# A nanobody against a MarR family regulator

How does a binder cover greasy side chains that lie right beside charged and polar ones? Burying a nonpolar surface is favorable, but burying a polar group is costly unless it finds a partner. That is the problem at this site on a MarR family winged helix-turn-helix transcriptional regulator from Bacillales, where helices, strands and loops meet. All structures here are predictions, and every outcome is computed from them rather than measured.

Target sequence: MNEEPFFQQFITFTASVYQLKHALTNDLRPNDLTPIQYSILEYVSINQPVILSEISDCLQISLPNTSRELKKLTKKNLIMKFTDEKNRRKQFISLSDEGKG

Starting nanobody: QVQLVESGGGLVQAGGSLRLSCAVSGRTFNIKMYGWFRQAPGKEREFVATIFRNVDESLYADSVKGRFTISRDTAKNMVFLQMNSLKIEDTALYYCAVGELFSPDLIKRPTGYDYWGQGTQVTVSS

Residues are numbered sequentially along each chain, with no antibody numbering scheme. Each design makes one swap in the parent, the best nanobody so far, and is compared with it.

## The CDR2 loop

What does proline do in place of the nanobody's V55? V55P ranks worse than the starting sequence. Neither has a reliable modelled position on the target, so contacts cannot explain the difference. Proline restricts the backbone and removes its amide hydrogen, which may not suit this part of CDR2.

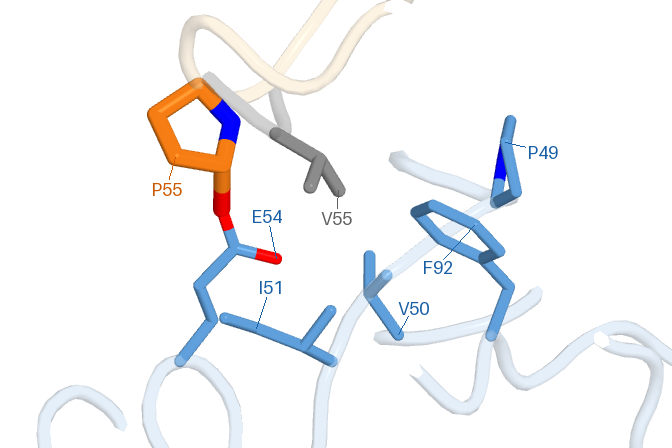
V55P with target residues P49, V50, I51, E54 and F92; in the close-ups, the old side chain is gray, the new one orange and the target's residues blue. These views use one predicted model apiece and draw its polar contacts as dashes; the text counts only contacts that most of the models share.

How does histidine fare next door, at binder position 54? N54H is predicted to improve binding. With asparagine the complex is uncertain, whereas H54 has a defined place, hydrogen bonding to the target's Y43 and resting against its N47. A ring that offers both a flat face and polar nitrogens plausibly suits these helix residues. This design becomes the parent.

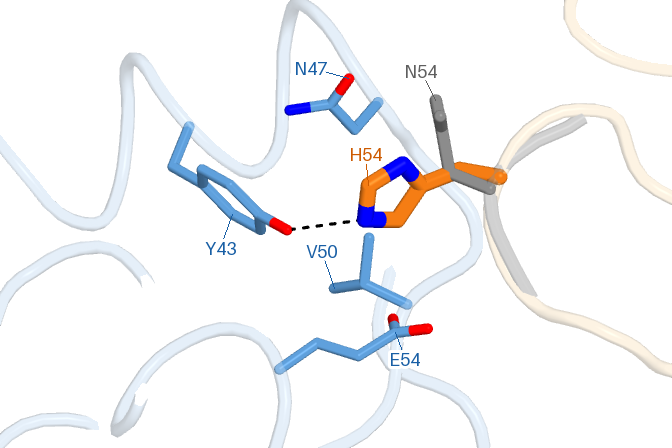
N54H with the target's Y43, N47, V50 and E54.

And if the binder's F52 grows into tryptophan? F52W ranks far worse. In the parent, the phenyl ring lies against the target's P49 and F92, a nonpolar pairing. With tryptophan there is no dependable model of the complex, perhaps because the larger double ring cannot take up the same fit.

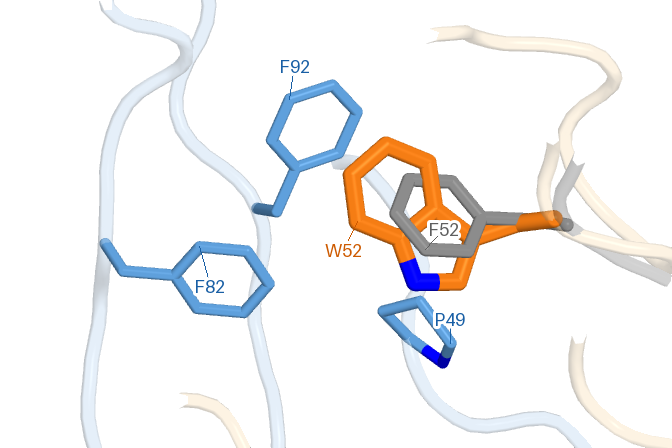
F52W with the target's P49, F82 and F92.

## CDR3 and CDR1

What follows when K108 in CDR3 becomes leucine? Predicted binding is much weaker with K108L. The lysine forms a salt bridge with the target's D84, and without it the nanobody has no clear placement. Leucine offers nothing to a carboxylate, so the lost charge pairing is a likely cause.

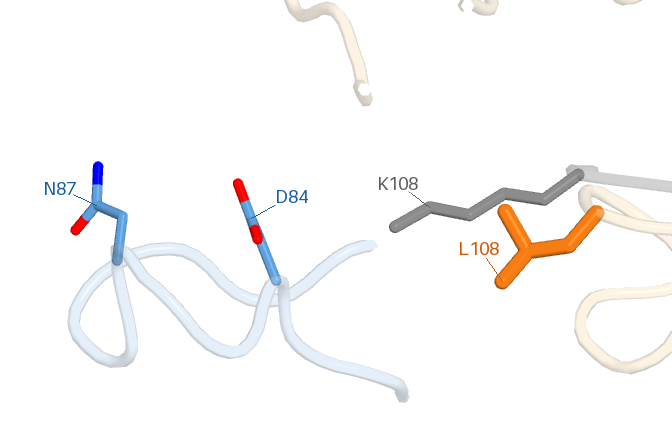
K108L with the target's D84 and N87.

How does arginine compare with lysine at position 32 in CDR1? K32R is predicted to bind more weakly. The lysine leans on the target's Q48; arginine keeps that contact and adds hydrogen bonds to the backbone of the target's S45 and I46. The contacts do not account for the decline, a reminder that extra hydrogen bonds need not make a better design.

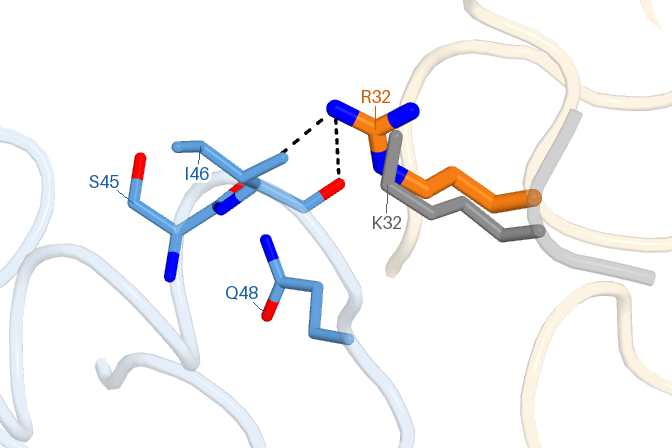
K32R with the target's S45, I46 and Q48.

What about threonine for I107 in CDR3? I107T ranks worse. Isoleucine sits against the target's F82, while the threonine design cannot be positioned with confidence. Threonine is also branched, but it is shorter and carries a hydroxyl, so it probably covers an aromatic ring less well.

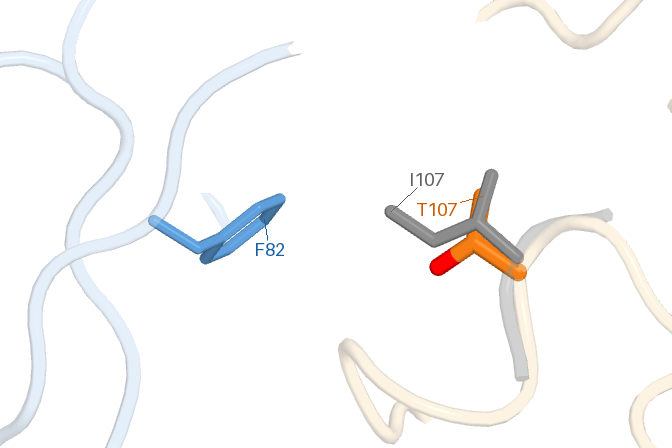
I107T with the target's F82.

What happens with glutamine at CDR3 position 102? F102Q is predicted to impair binding. The parent's phenylalanine touches the target's Q48, P49, F82 and S94, and its backbone hydrogen bonds to the target's K100. Glutamine retains only the backbone bond. The binder's neighboring L101 moves into contact with Q48 and P49, but apparently does not make up for the ring.

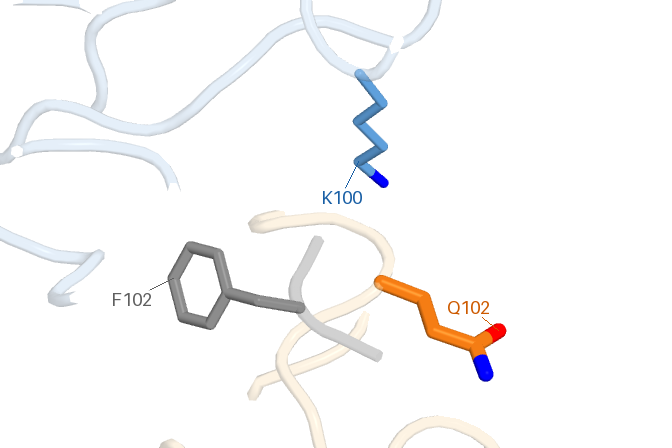
F102Q with the target's K100, the old binder laid onto the new pose.

## The target's strands and the loop around P49

How is tyrosine received at CDR2 position 55? V55Y is predicted to be strongly deleterious. In the parent, which still carries only N54H, the valine nestles among the target's P49, I51, E54 and F92. Tyrosine leaves the binding mode unresolved, suggesting that this space suits a compact side chain.

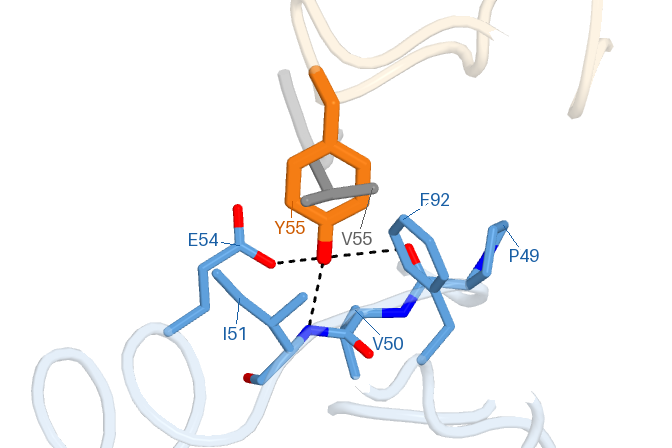
V55Y with the target's P49, V50, I51, E54 and F92.

What does leucine make of binder position 102? F102L ranks far worse. The phenylalanine's contacts with the target's Q48, P49, F82 and S94 give way to a complex too uncertain to read. Leucine is nonpolar too, so greasiness alone seems insufficient; the flat shape of the ring may matter.

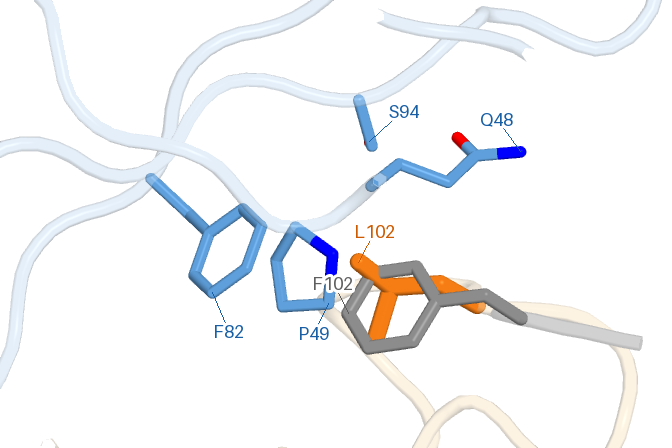
F102L with the target's Q48, P49, F82 and S94.

And tryptophan at the same position? With F102W, predicted binding is much weaker. The side chain remains aromatic, yet no trustworthy arrangement replaces the one in which phenylalanine spans the target's P49 and F82. The indole may be too broad for that spot.

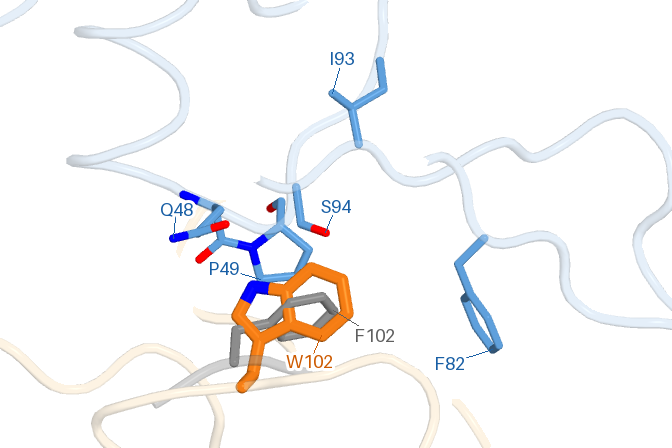
F102W with the target's Q48, P49, F82, I93 and S94.

What comes of reversing the charge at CDR2 position 57? E57K ranks far below the parent. The glutamate lies along the target's K90 and F92 and makes a salt bridge with K90. Lysine would put like charges side by side, which could explain why the nanobody no longer docks convincingly.

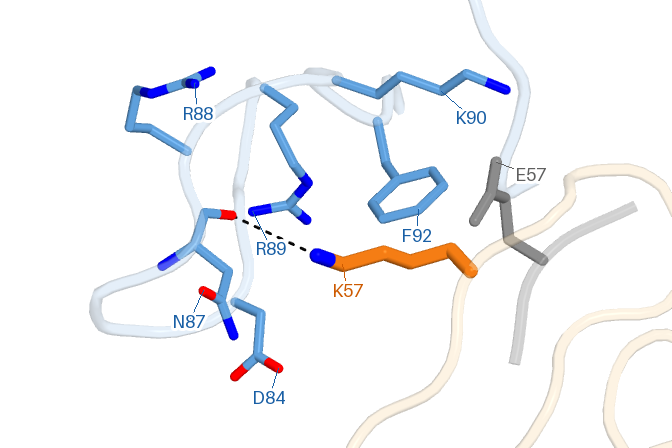
E57K with the target's D84, N87, R88, R89, K90 and F92.

How does methionine compare with the binder's F52? F52M is predicted to bind far more weakly. The phenyl ring's contact with the target's P49 and F92 is gone, and the model settles on no reliable alternative. Since a flexible chain and a bigger ring both fare badly, the site appears to favor phenylalanine's particular size and rigidity.

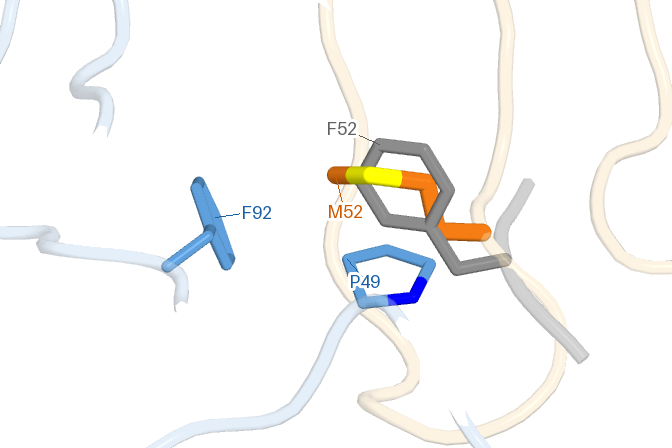
F52M with the target's P49 and F92.

What if P104 in CDR3 is trimmed to alanine? P104A is predicted to be about neutral. Proline touches the target's M80 and F82, and alanine reaches only F82. Neither the M80 contact nor proline's stiffness seems to contribute much. With no clear gain, the parent keeps its proline.

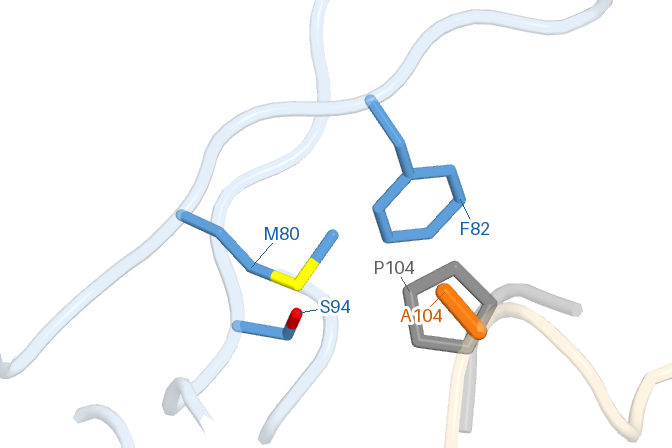
P104A with the target's M80, F82 and S94.

What difference does a hydroxyl make on the binder's F102? F102Y is predicted to impair binding severely. The parent's ring fits among the target's Q48, P49, F82 and S94, but tyrosine yields no credible complex. Its hydroxyl may lack room or a partner. Glutamine, leucine, tryptophan and tyrosine all rank below phenylalanine here, which points to a close match of shape and polarity.

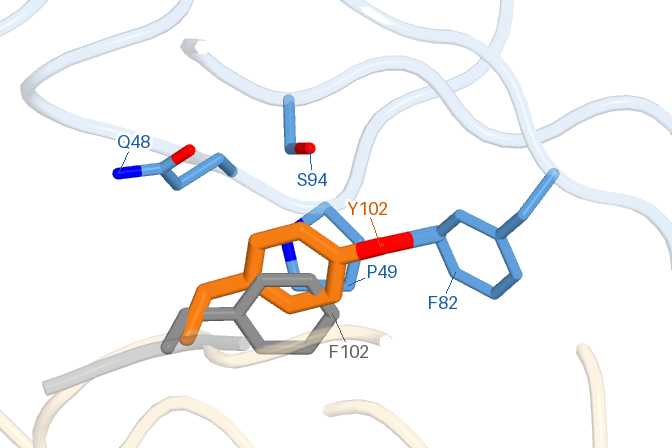
F102Y with the target's Q48, P49, F82 and S94.

Where does glutamine at CDR1 position 32 leave the design? K32Q ranks far worse. Lysine's contact with the target's Q48 gives way to an uncertain placement of the whole nanobody. Arginine costs less than glutamine, so length or positive charge may help, although the lysine shows no salt bridge to confirm a role for charge.

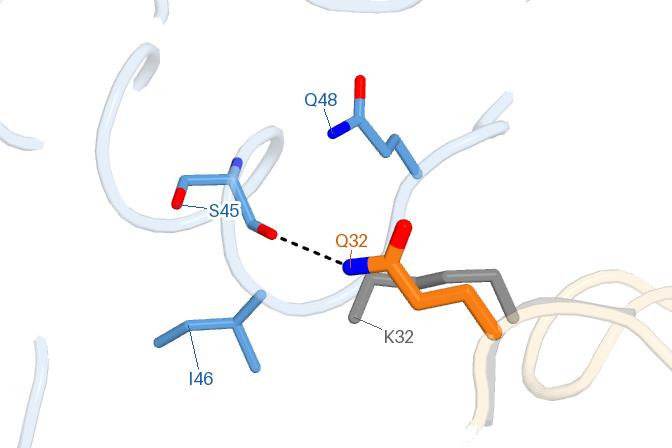
K32Q with the target's S45, I46 and Q48.

How does tryptophan fare at binder position 55? Predicted binding drops sharply with V55W. Valine fits beside the target's P49, I51, E54 and F92, whereas tryptophan, like tyrosine, leaves no well-defined complex. Crowding is a reasonable guess for both rings. Proline's earlier decline, on the starting sequence, suggests that small size alone is not enough.

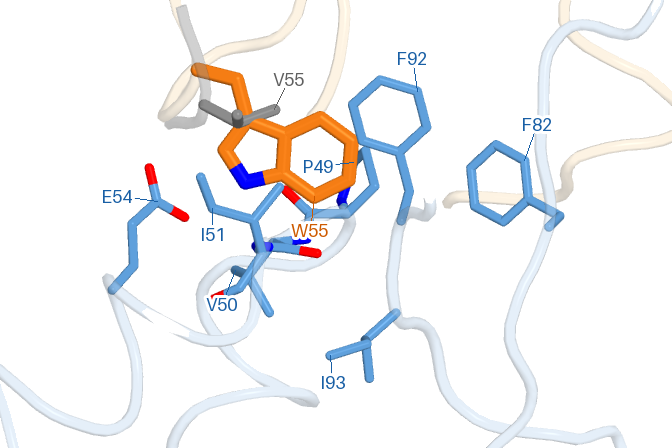
V55W laid onto the parent's pose, with the target's P49, V50, I51, E54, F82, F92 and I93.

## CDR2 beside the target's D84

What does methionine do in place of the binder's L59? L59M is predicted to be beneficial. Both side chains rest against the target's D84, so no new partner explains the gain. The unbranched, more polarizable methionine may simply settle more comfortably beside the aspartate. The swap joins N54H in the new parent.

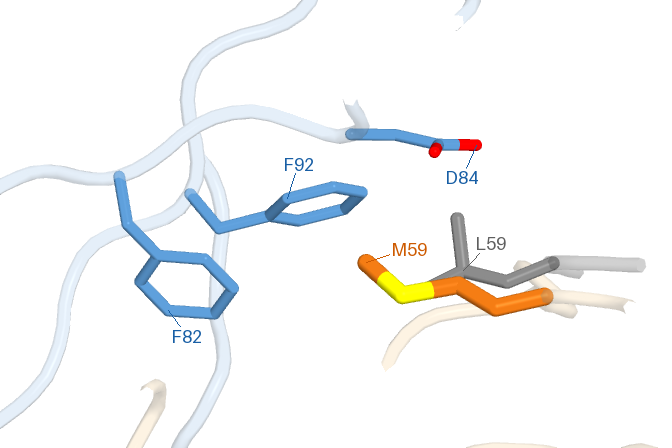
L59M with the target's F82, D84 and F92.

What about tyrosine for the binder's E57? E57Y is predicted to bind more tightly. It gives up glutamate's salt bridge to the target's K90 but stays in contact with K90 and F92, and it now lies against the target's D84 and hydrogen bonds to D84 and N87. A ring with a polar tip seems well matched to this mixed surface. Nearby, the binder's V55 gains the target's V50 and loses P49 and F92. This design takes over as the parent.

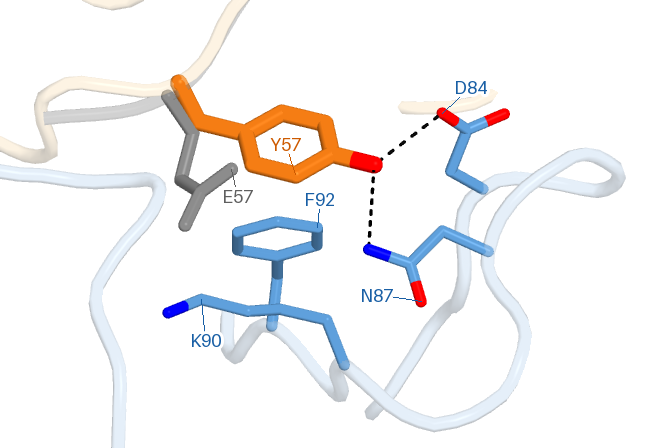
E57Y with the target's D84, N87, K90 and F92.

And if that tyrosine becomes leucine? Y57L ranks far worse. Leucine cannot make tyrosine's hydrogen bonds to the target's D84 and N87, and the modelled complex becomes unreliable. Taken with glutamate and lysine, this suggests that the position needs a polar group suited to its neighbors, though not necessarily a charge.

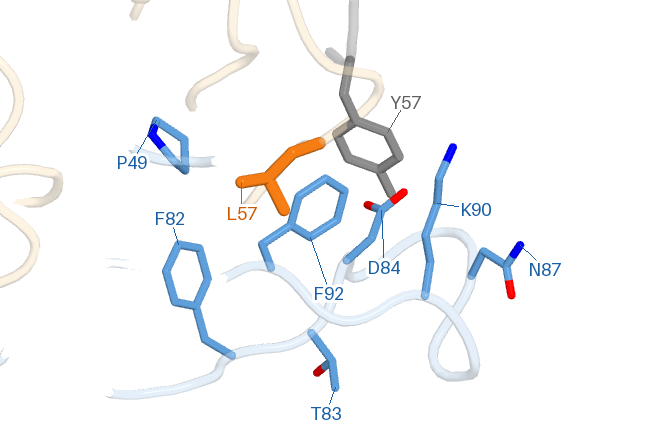
Y57L with the target's P49, F82, T83, D84, N87, K90 and F92.

## What this target wants from a binder

The best design overall carries N54H, L59M and E57Y, all in CDR2. It ranks far better than the start, and its interface is predicted with confidence.

Final nanobody: QVQLVESGGGLVQAGGSLRLSCAVSGRTFNIKMYGWFRQAPGKEREFVATIFRHVDYSMYADSVKGRFTISRDTAKNMVFLQMNSLKIEDTALYYCAVGELFSPDLIKRPTGYDYWGQGTQVTVSS

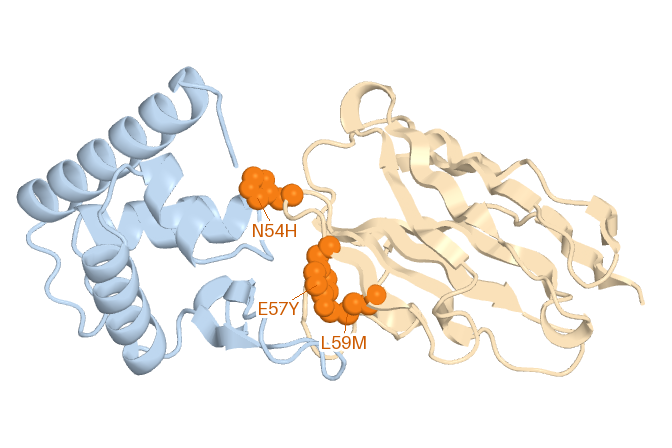
The whole final complex, with the target pale blue, the binder pale orange and the side chains that differ from the start as orange spheres.

At the nonpolar center, the predictions favor phenylalanine at two binder positions: F52 against the target's P49 and F92, and F102 against its Q48, P49, F82 and S94, with a backbone hydrogen bond to K100. They also favor the binder's I107 over threonine against the target's F82, and its compact V55, which ends up against the target's V50. Binder position 104 accepts proline or alanine.

Around that center, they favor side chains that combine surface contact with hydrogen bonding: the binder's H54 toward the target's Y43, and its Y57 toward the target's D84 and N87. Methionine is preferred to leucine at binder position 59, and lysine to arginine or glutamine at 32. The binder's K108 is worth keeping over leucine, although its salt bridge to D84 is not among the final contacts. The framework's D62 pairs with the target's K86, but no swap tests its contribution.

The predictions argue against replacing either phenylalanine, even with a close relative, against proline or large rings at binder position 55, and against lysine or leucine at 57. On this surface they appear to reward a close fit of shape and polarity more than added bulk or hydrogen bonds alone.